Side-chain substitutions in a minibinder against a DUF222 domain-containing protein

The binder covered a largely helical surface of a DUF222 domain-containing protein from a Chloroflexota bacterium, where nonpolar side chains lay among charged ones. All structures and binding outcomes here were predicted by computation, and none came from an assay.

Target sequence: MFAVHDMLRTELAALDRGIGDPRPSALLRAELLAARKRVYETLHPSSRHGGAPGRAGGGKAPRCDRTSPPVRSHAADAALRTGLSERSIRQLVQIAEGIPASLRDLIRDTPLARRQRLLLEVARARLDPEEQRRRVGAALGRRSLAGT

Starting binder sequence (76 residues): MDDELERELIESFARLLAEGRSPEEVVERWRKLKERLLEEYRRRKGPGSPYHDLAFRARYAGVFAEQAEALEEAYR

Predicted structure:
Amino acid sequence: MFAVHDMLRTELAALDRGIGDPRPSALLRAELLAARKRVYETLHPSSRHGGAPGRAGGGKAPRCDRTSPPVRSHAADAALRTGLSERSIRQLVQIAEGIPASLRDLIRDTPLARRQRLLLEVARARLDPEEQRRRVGAALGRRSLAGT
Amino acid sequence: MDDELERELIESFARLLAEGRSPEEVVERWRKLKERLLEEYRRRKGPGSPYHDLAFRARYAGVFAEQAEALEEAYR
């Protein structure tokens, strides 16, 4: 149903405009990119799990059974559309996927929400919830002791 | 809360899909459902954040993608 795909493509375009806007916090941008990944993978199911982008182009001339044209991974597509590097996109998605929603809500209205590198350090502790909470607490409580 | 809005979105979509309308009419009503949900989201969040529309997209994009898949299956 082409009309549904057109609506999803419209959604991707709106997400891309928001991701390109410098005003949102790093946390909100991370959440927008994770949302973008979900929409993109719905439009292109073969791109899931890091995408297998090269498999679709293998020369199956026959109406190509069920394979549509080759598709990029989410990170590659988002980089083309937003101008961010693929590495930045993977880091931002890692932030949103690695920090539980309850903890993201705690962070949202704090200065930590703007600190992408620190958010990534929190996300990297995703397998150890106690350490993850400790990193958030440290970033909120002692970050500015050396302020000038 | 946002859980209430998500439930309303899911239930309203399920009713819309069961009504047997033409694909074009379903898509138009689905678009209007999303617009109503955004207006309610704005109302509940208040005038504080300039980024309500972006936060809405981040919060509900996955549900909309699942609904798009359901529409494609229903009208295949």

Helix 2 of the binder lay against target Met1, Ala3 and Met7, and its Lys34 paired with target Glu11. Helix 3 ran from target Pro24 and Leu28, past Leu32 and Ala35, to Leu8 and Val4. Each mutant was compared with its parent, the best design up to that point.

With E69L and E72K in helix 3, predicted affinity fell sharply. Binder Glu69 had packed against target Thr42 and formed a salt bridge with Arg48, while binder Glu72 had hydrogen-bonded to target His5. The mutant could not be placed reliably. Removing one acid and reversing the charge of another may have disrupted these polar contacts.

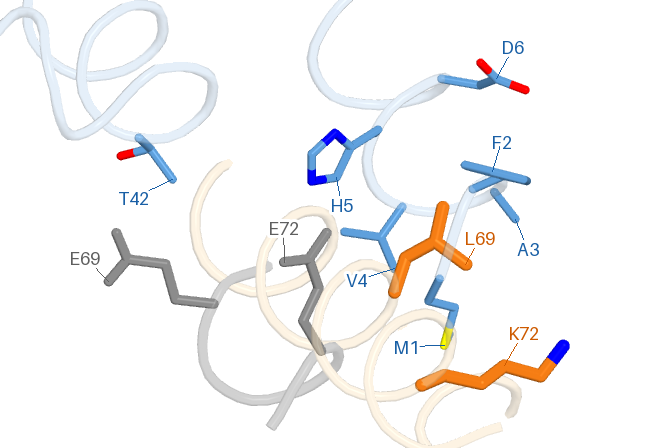
E72K and E69L overlaid on the parent's pose near target Val4, His5 and Thr42, with old side chains gray, new ones orange and target residues blue. Only one of the repeated predictions is pictured each time, with dashes for its possible hydrogen bonds; only those that persist from model to model count as bonds in the text.

For A55Y with A65L, the predicted verdict was a severely impaired binder. Both helix 3 alanines had only grazed the target, Ala55 at Leu28 and Ala65 at Arg38 and Thr42. No dependable complex emerged. Added bulk may have caused crowding, but the pair did not reveal at which site.

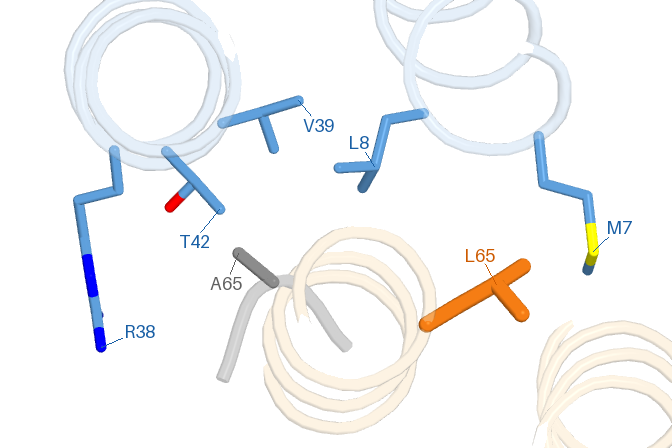
A65L overlaid on the parent's pose beside target Leu8, Arg38, Val39 and Thr42.

R57A and A68P were predicted to make the binder stick far less tightly. Binder Arg57 had paired with target Glu11 and lain across Ala14 and Leu15, and binder Ala68 had rested on target Leu8. The mutant's position was uncertain. Alanine cannot replace arginine's charge or reach, and proline tends to break helices, so either could have been responsible.

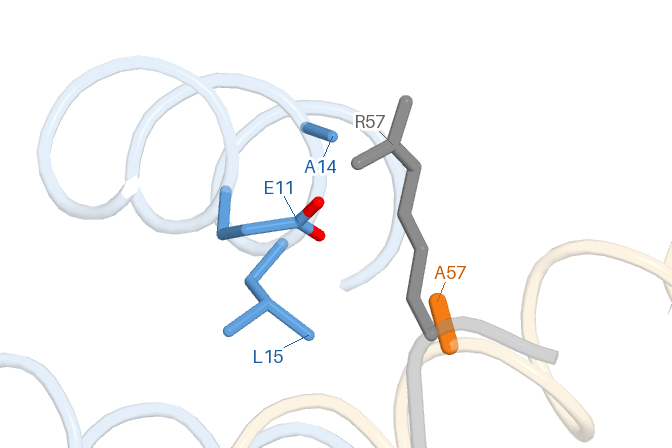
R57A with target Glu11, Ala14 and Leu15.

With W30L and A65E, the modelled binder gripped the target worse. Trp30 in helix 2 had covered target Met7, and no trustworthy pose was found for the mutant. Leucine offers methionine less surface than an indole ring does, while Glu65 may have brought charge too near target Leu8 and Val39.

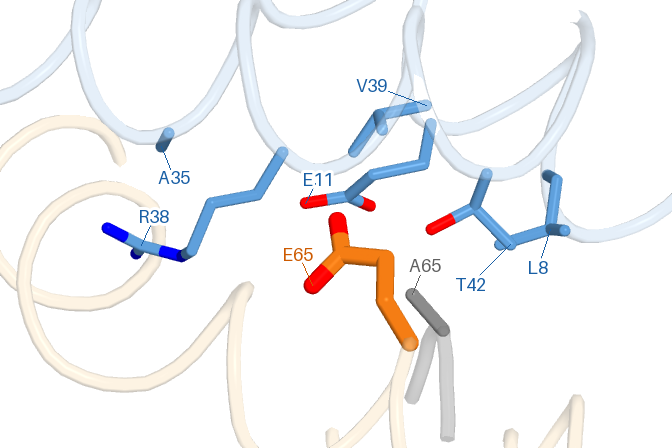
A65E among target Leu8, Glu11, Arg38, Val39 and Thr42.

The computed outcome of A61L with A68F was negative for binding. These helix 3 alanines had sat against target Ala35 and Leu8, respectively. The mutant lacked a well-defined placement, possibly because one or both larger side chains held the helices apart.

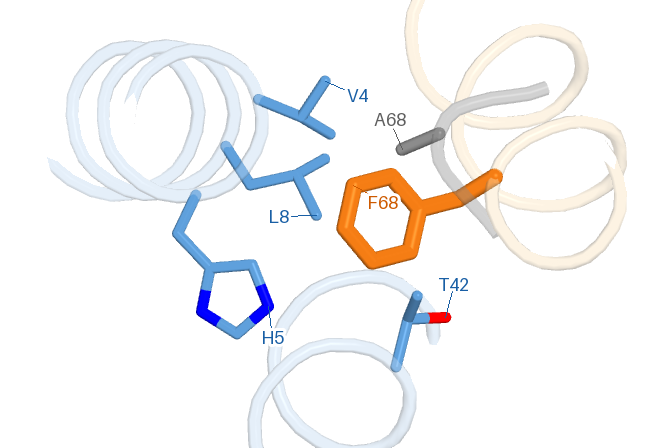
A68F overlaid on the parent's pose near target Val4, His5, Leu8 and Thr42.

When the binder was modified through L54A, A68R and Y75L, its predicted affinity dropped steeply. Binder Leu54 had fitted against target Gly18 and Leu32, and binder Tyr75 against target Met1. The new contacts could not be established. Both side chains shrank while a long, charged one entered the site facing target Leu8, so nonpolar packing plausibly suffered.

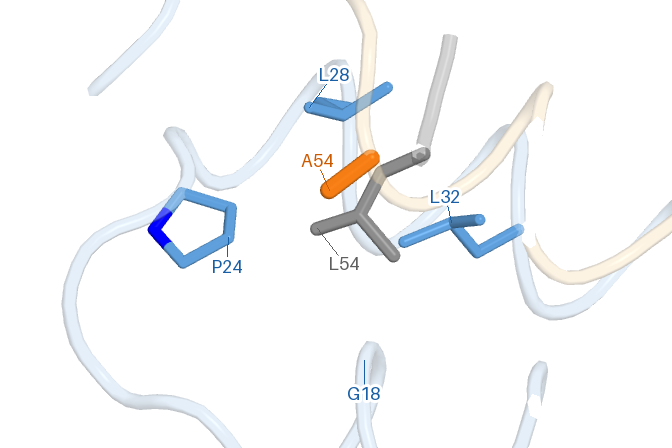
L54A overlaid on the parent's pose with target Gly18, Pro24, Leu28 and Leu32.

The R31M, Y60S and E72A mutant was predicted to be an impaired binder. Binder Arg31 had only brushed target Met7, and Tyr60 had made no consistent contact. Losing the hydrogen bond from Glu72 to target His5 was the most evident cost, although without a reliable complex the cause remained open.

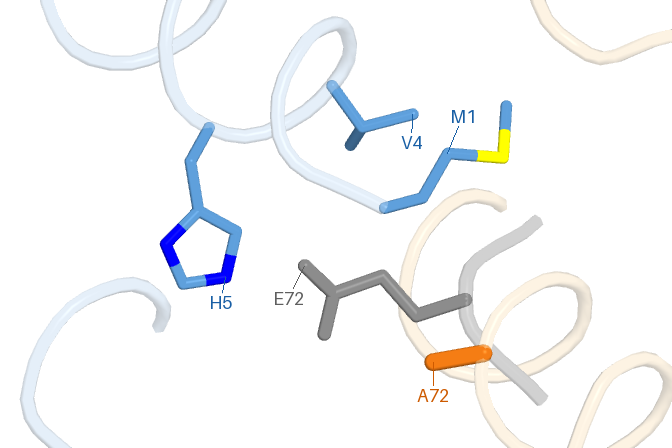
E72A overlaid on the parent's pose near target Met1, Val4 and His5.

L54D and G62W made the binder stick less tightly in the model, which left its position unresolved. Aspartate put a charge where leucine had met target Gly18 and Leu32, and burying charge is costly. Tryptophan may also have been too large where binder Gly62 had skimmed target Arg38.

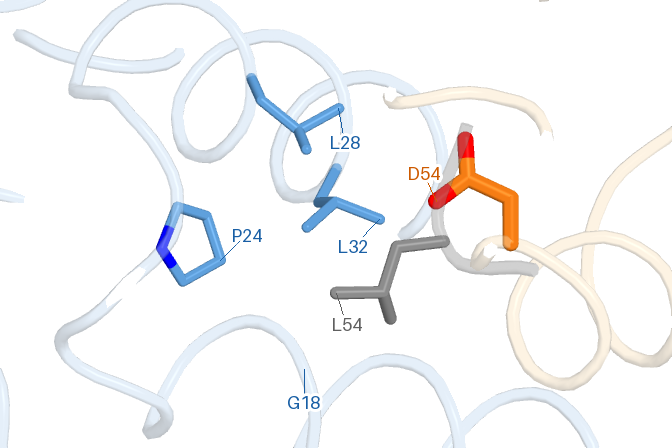
L54D overlaid on the parent's pose with target Gly18, Pro24, Leu28 and Leu32.

With P50H and A65L, the binder was predicted to grip better, and this mutant became the parent. Binder Pro50 had made no lasting contact, whereas His50 hydrogen-bonded to Asp21 in a target loop. Leu65 packed against target Leu8, Arg38 and Thr42, apparently filling space that alanine had left. Binder Pro23 and Tyr75 lost their contacts with target Met1, and Glu72 its bond to His5. Because A65L had also accompanied A55Y, that earlier loss may have come from Tyr55, though His50 could instead have compensated here.

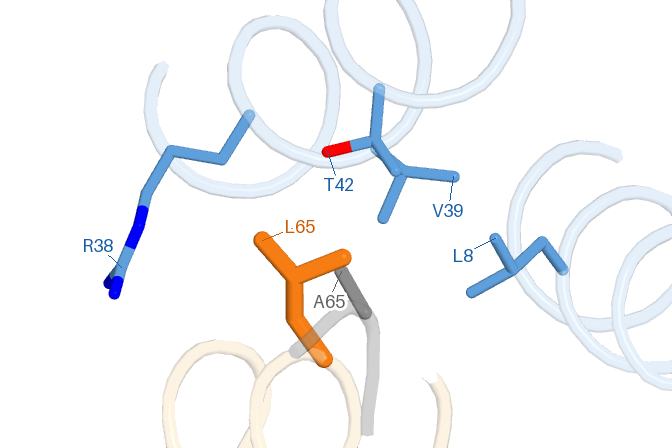
A65L with target Leu8, Arg38, Val39 and Thr42.

Computed against this parent, Y51E, A61V and L71I were strongly positive for binding, and all three were carried forward. Binder Tyr51 had packed on target Leu28, while Glu51 only skirted Arg23, Pro24 and Leu28. Val61 retained the contact with target Ala35, and Ile71 that with Val4. Elsewhere, binder Arg31 settled onto target Met7, and Phe64 onto Met7 and Leu8. The branched side chains may have seated the helix more snugly, and an acid may have suited the vicinity of Arg23, but no single substitution could be credited.

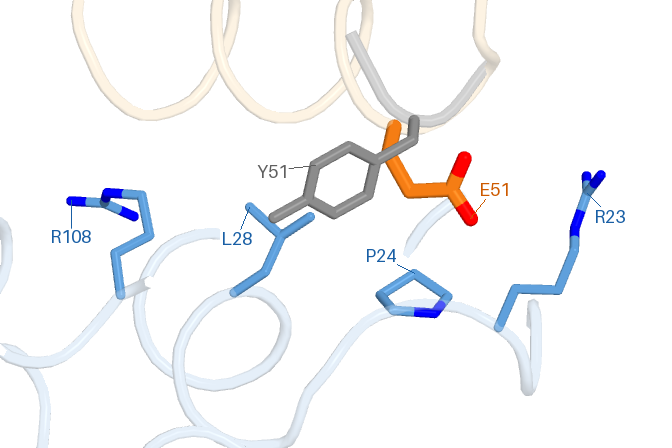
Y51E with target Arg23, Pro24, Leu28 and Arg108.

On modification through F64Y and A68Y, predicted affinity fell markedly. Binder Phe64 had contacted target Met7, Leu8 and Glu11, and Tyr64 exchanged Glu11 for Val4. Where Ala68 had by now only grazed target Val4 and Leu8, Tyr68 packed on both, reached Thr42 and hydrogen-bonded to His5. Binder Ile71 and Glu72, however, stopped packing on Val4. The new rings seemed to displace existing contacts as they made their own.

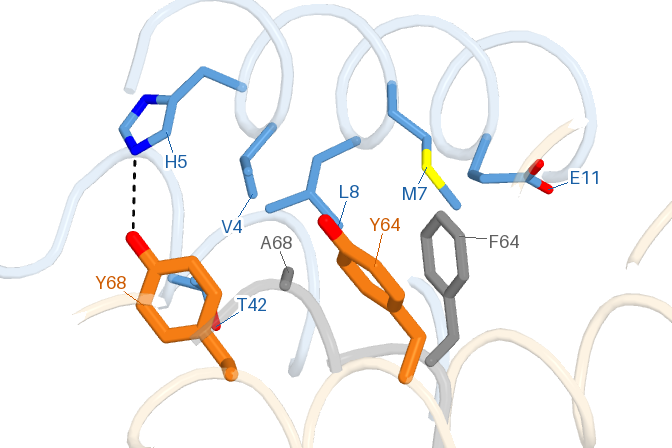
F64Y and A68Y with target Val4, His5, Met7, Leu8, Glu11 and Thr42.

For A55L, A58G and R59H, the computed verdict was a greatly impaired binder. Leu55 gained packing on target Leu28 and Arg108, but Gly58 barely reached Leu32 and Ala35, where Ala58 had packed on Glu31 and Leu32. His59 gave up the salt bridge from Arg59 to target Asp105, along with an unfavorable approach to Arg108. Those lost contacts, and glycine's tendency to loosen helices, may have outweighed any gain.

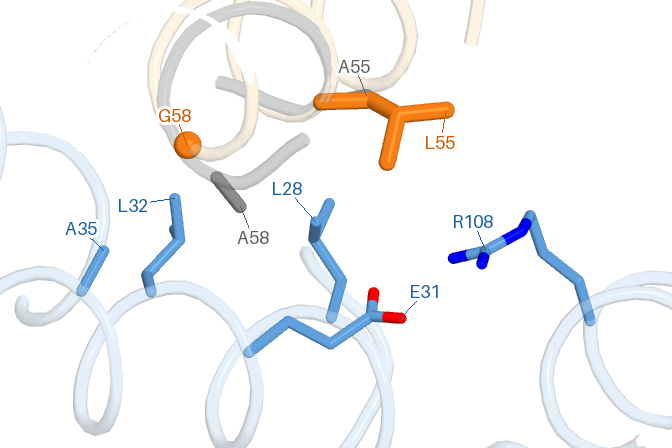
A58G and A55L with target Leu28, Glu31, Leu32, Ala35 and Arg108.

G62D and E72I were expected to make the binder stick much less tightly. In this parent, Glu72 had packed on target Val4 and again bonded to His5. Neither Ile72 nor Asp62 held a contact, despite the acid's potential to pair with target Arg38. The binder shifted, and Ile71 left Val4, suggesting that the end of helix 3 had lost an anchor.

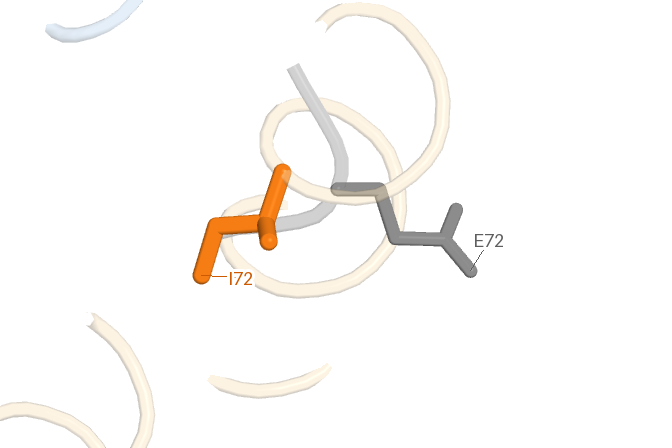
E72I with the parent overlaid on the mutant's pose, where no target residue is near enough to be drawn.

With R31V, E51Y and A68L, the predicted grip was far worse. Val31 stayed on target Met7, and the restored Tyr51 packed on Pro24 and Leu28, but Leu68 only brushed Met1 and Val4. Binder Trp30 came off target Met7 and Ile71 off Val4, although binder Val27 and Phe64 gained Val4. The interface appeared to have rearranged, and the loss could not be assigned to one position.

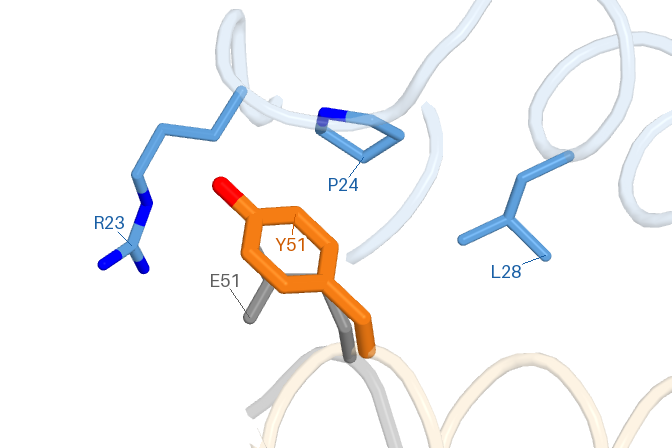
E51Y with target Arg23, Pro24 and Leu28.

The computed outcome of F64E, L65K and A68E was strongly negative for binding, and no credible complex was obtained. Binder Phe64 had covered target Met7, Leu8 and Glu11, and Leu65 had met Arg38, Val39 and Thr42. Charging this nonpolar stretch probably spoiled its packing, and risked repulsion between Glu64 and target Glu11 and between Lys65 and target Arg38.

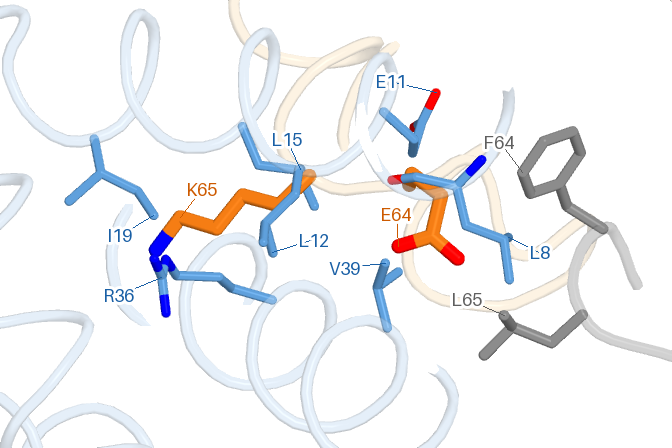
F64E and L65K overlaid on the parent's pose near target Leu8, Glu11, Leu15 and Val39.

Through I10R and E69A, predicted affinity rose, and both substitutions were kept. Position 10 lay in helix 1, and neither it nor position 69 contacted the target consistently in parent or mutant. Binder Arg59 moved away from the like charge of target Arg108, while Phe64 lost its packing on Met7 and Leu8. These contacts did not clearly explain the gain.

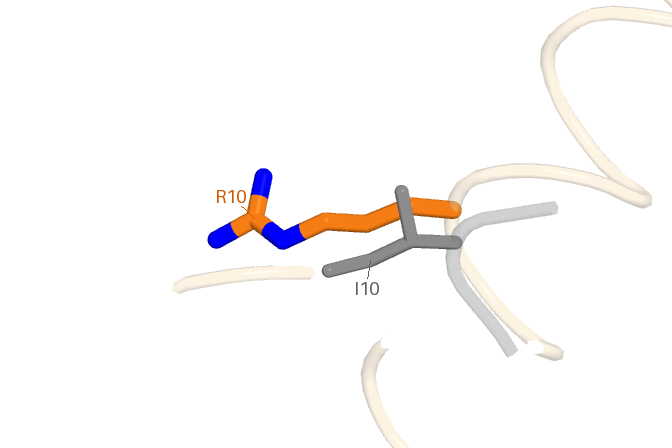
I10R, with no target residue near enough to be drawn.

This mutant was the best design overall, with a confidently modelled interface and far better predicted binding than the starting binder. It carried I10R, P50H, Y51E, A61V, A65L, E69A and L71I.

Final binder sequence: MDDELERELRESFARLLAEGRSPEEVVERWRKLKERLLEEYRRRKGPGSHEHDLAFRARYVGVFLEQAAAIEEAYR

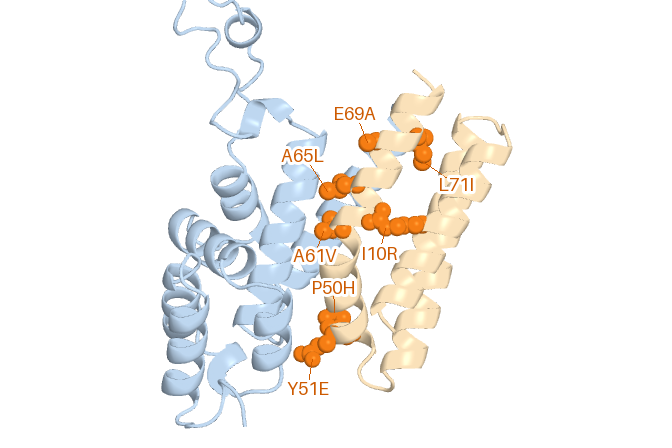
The final complex, with the target pale blue, the binder pale orange and side chains that differ from the start as orange spheres.

The predictions favored moderately sized nonpolar side chains along binder helix 3: Leu54 against target Gly18 and Leu32, Ala58 against Glu31, Val61 against Ala35, Leu65 against Arg38, Val39 and Thr42, and Ile71 against Met1 and Val4. From helix 2, Pro23 and Val27 covered target Met1 and Ala3, while Trp30 and Arg31 covered Met7. The favored polar partners were the basic Lys34 and Arg57 for target Glu11, a hydrogen-bond donor at position 50 for target Asp21, and Glu72 for target His5 and the Met1 backbone.

The predictions disfavored mutants that replaced binder Ala68, enlarged Ala55 or Gly62, removed Leu54 or Glu72, or put charge at positions 64 and 65. Since substitutions always came in groups, these remained associations. Overall, the modelled target preferred compact nonpolar packing with well-placed polar partners, and extra contacts from bulky side chains did not ensure tighter predicted binding.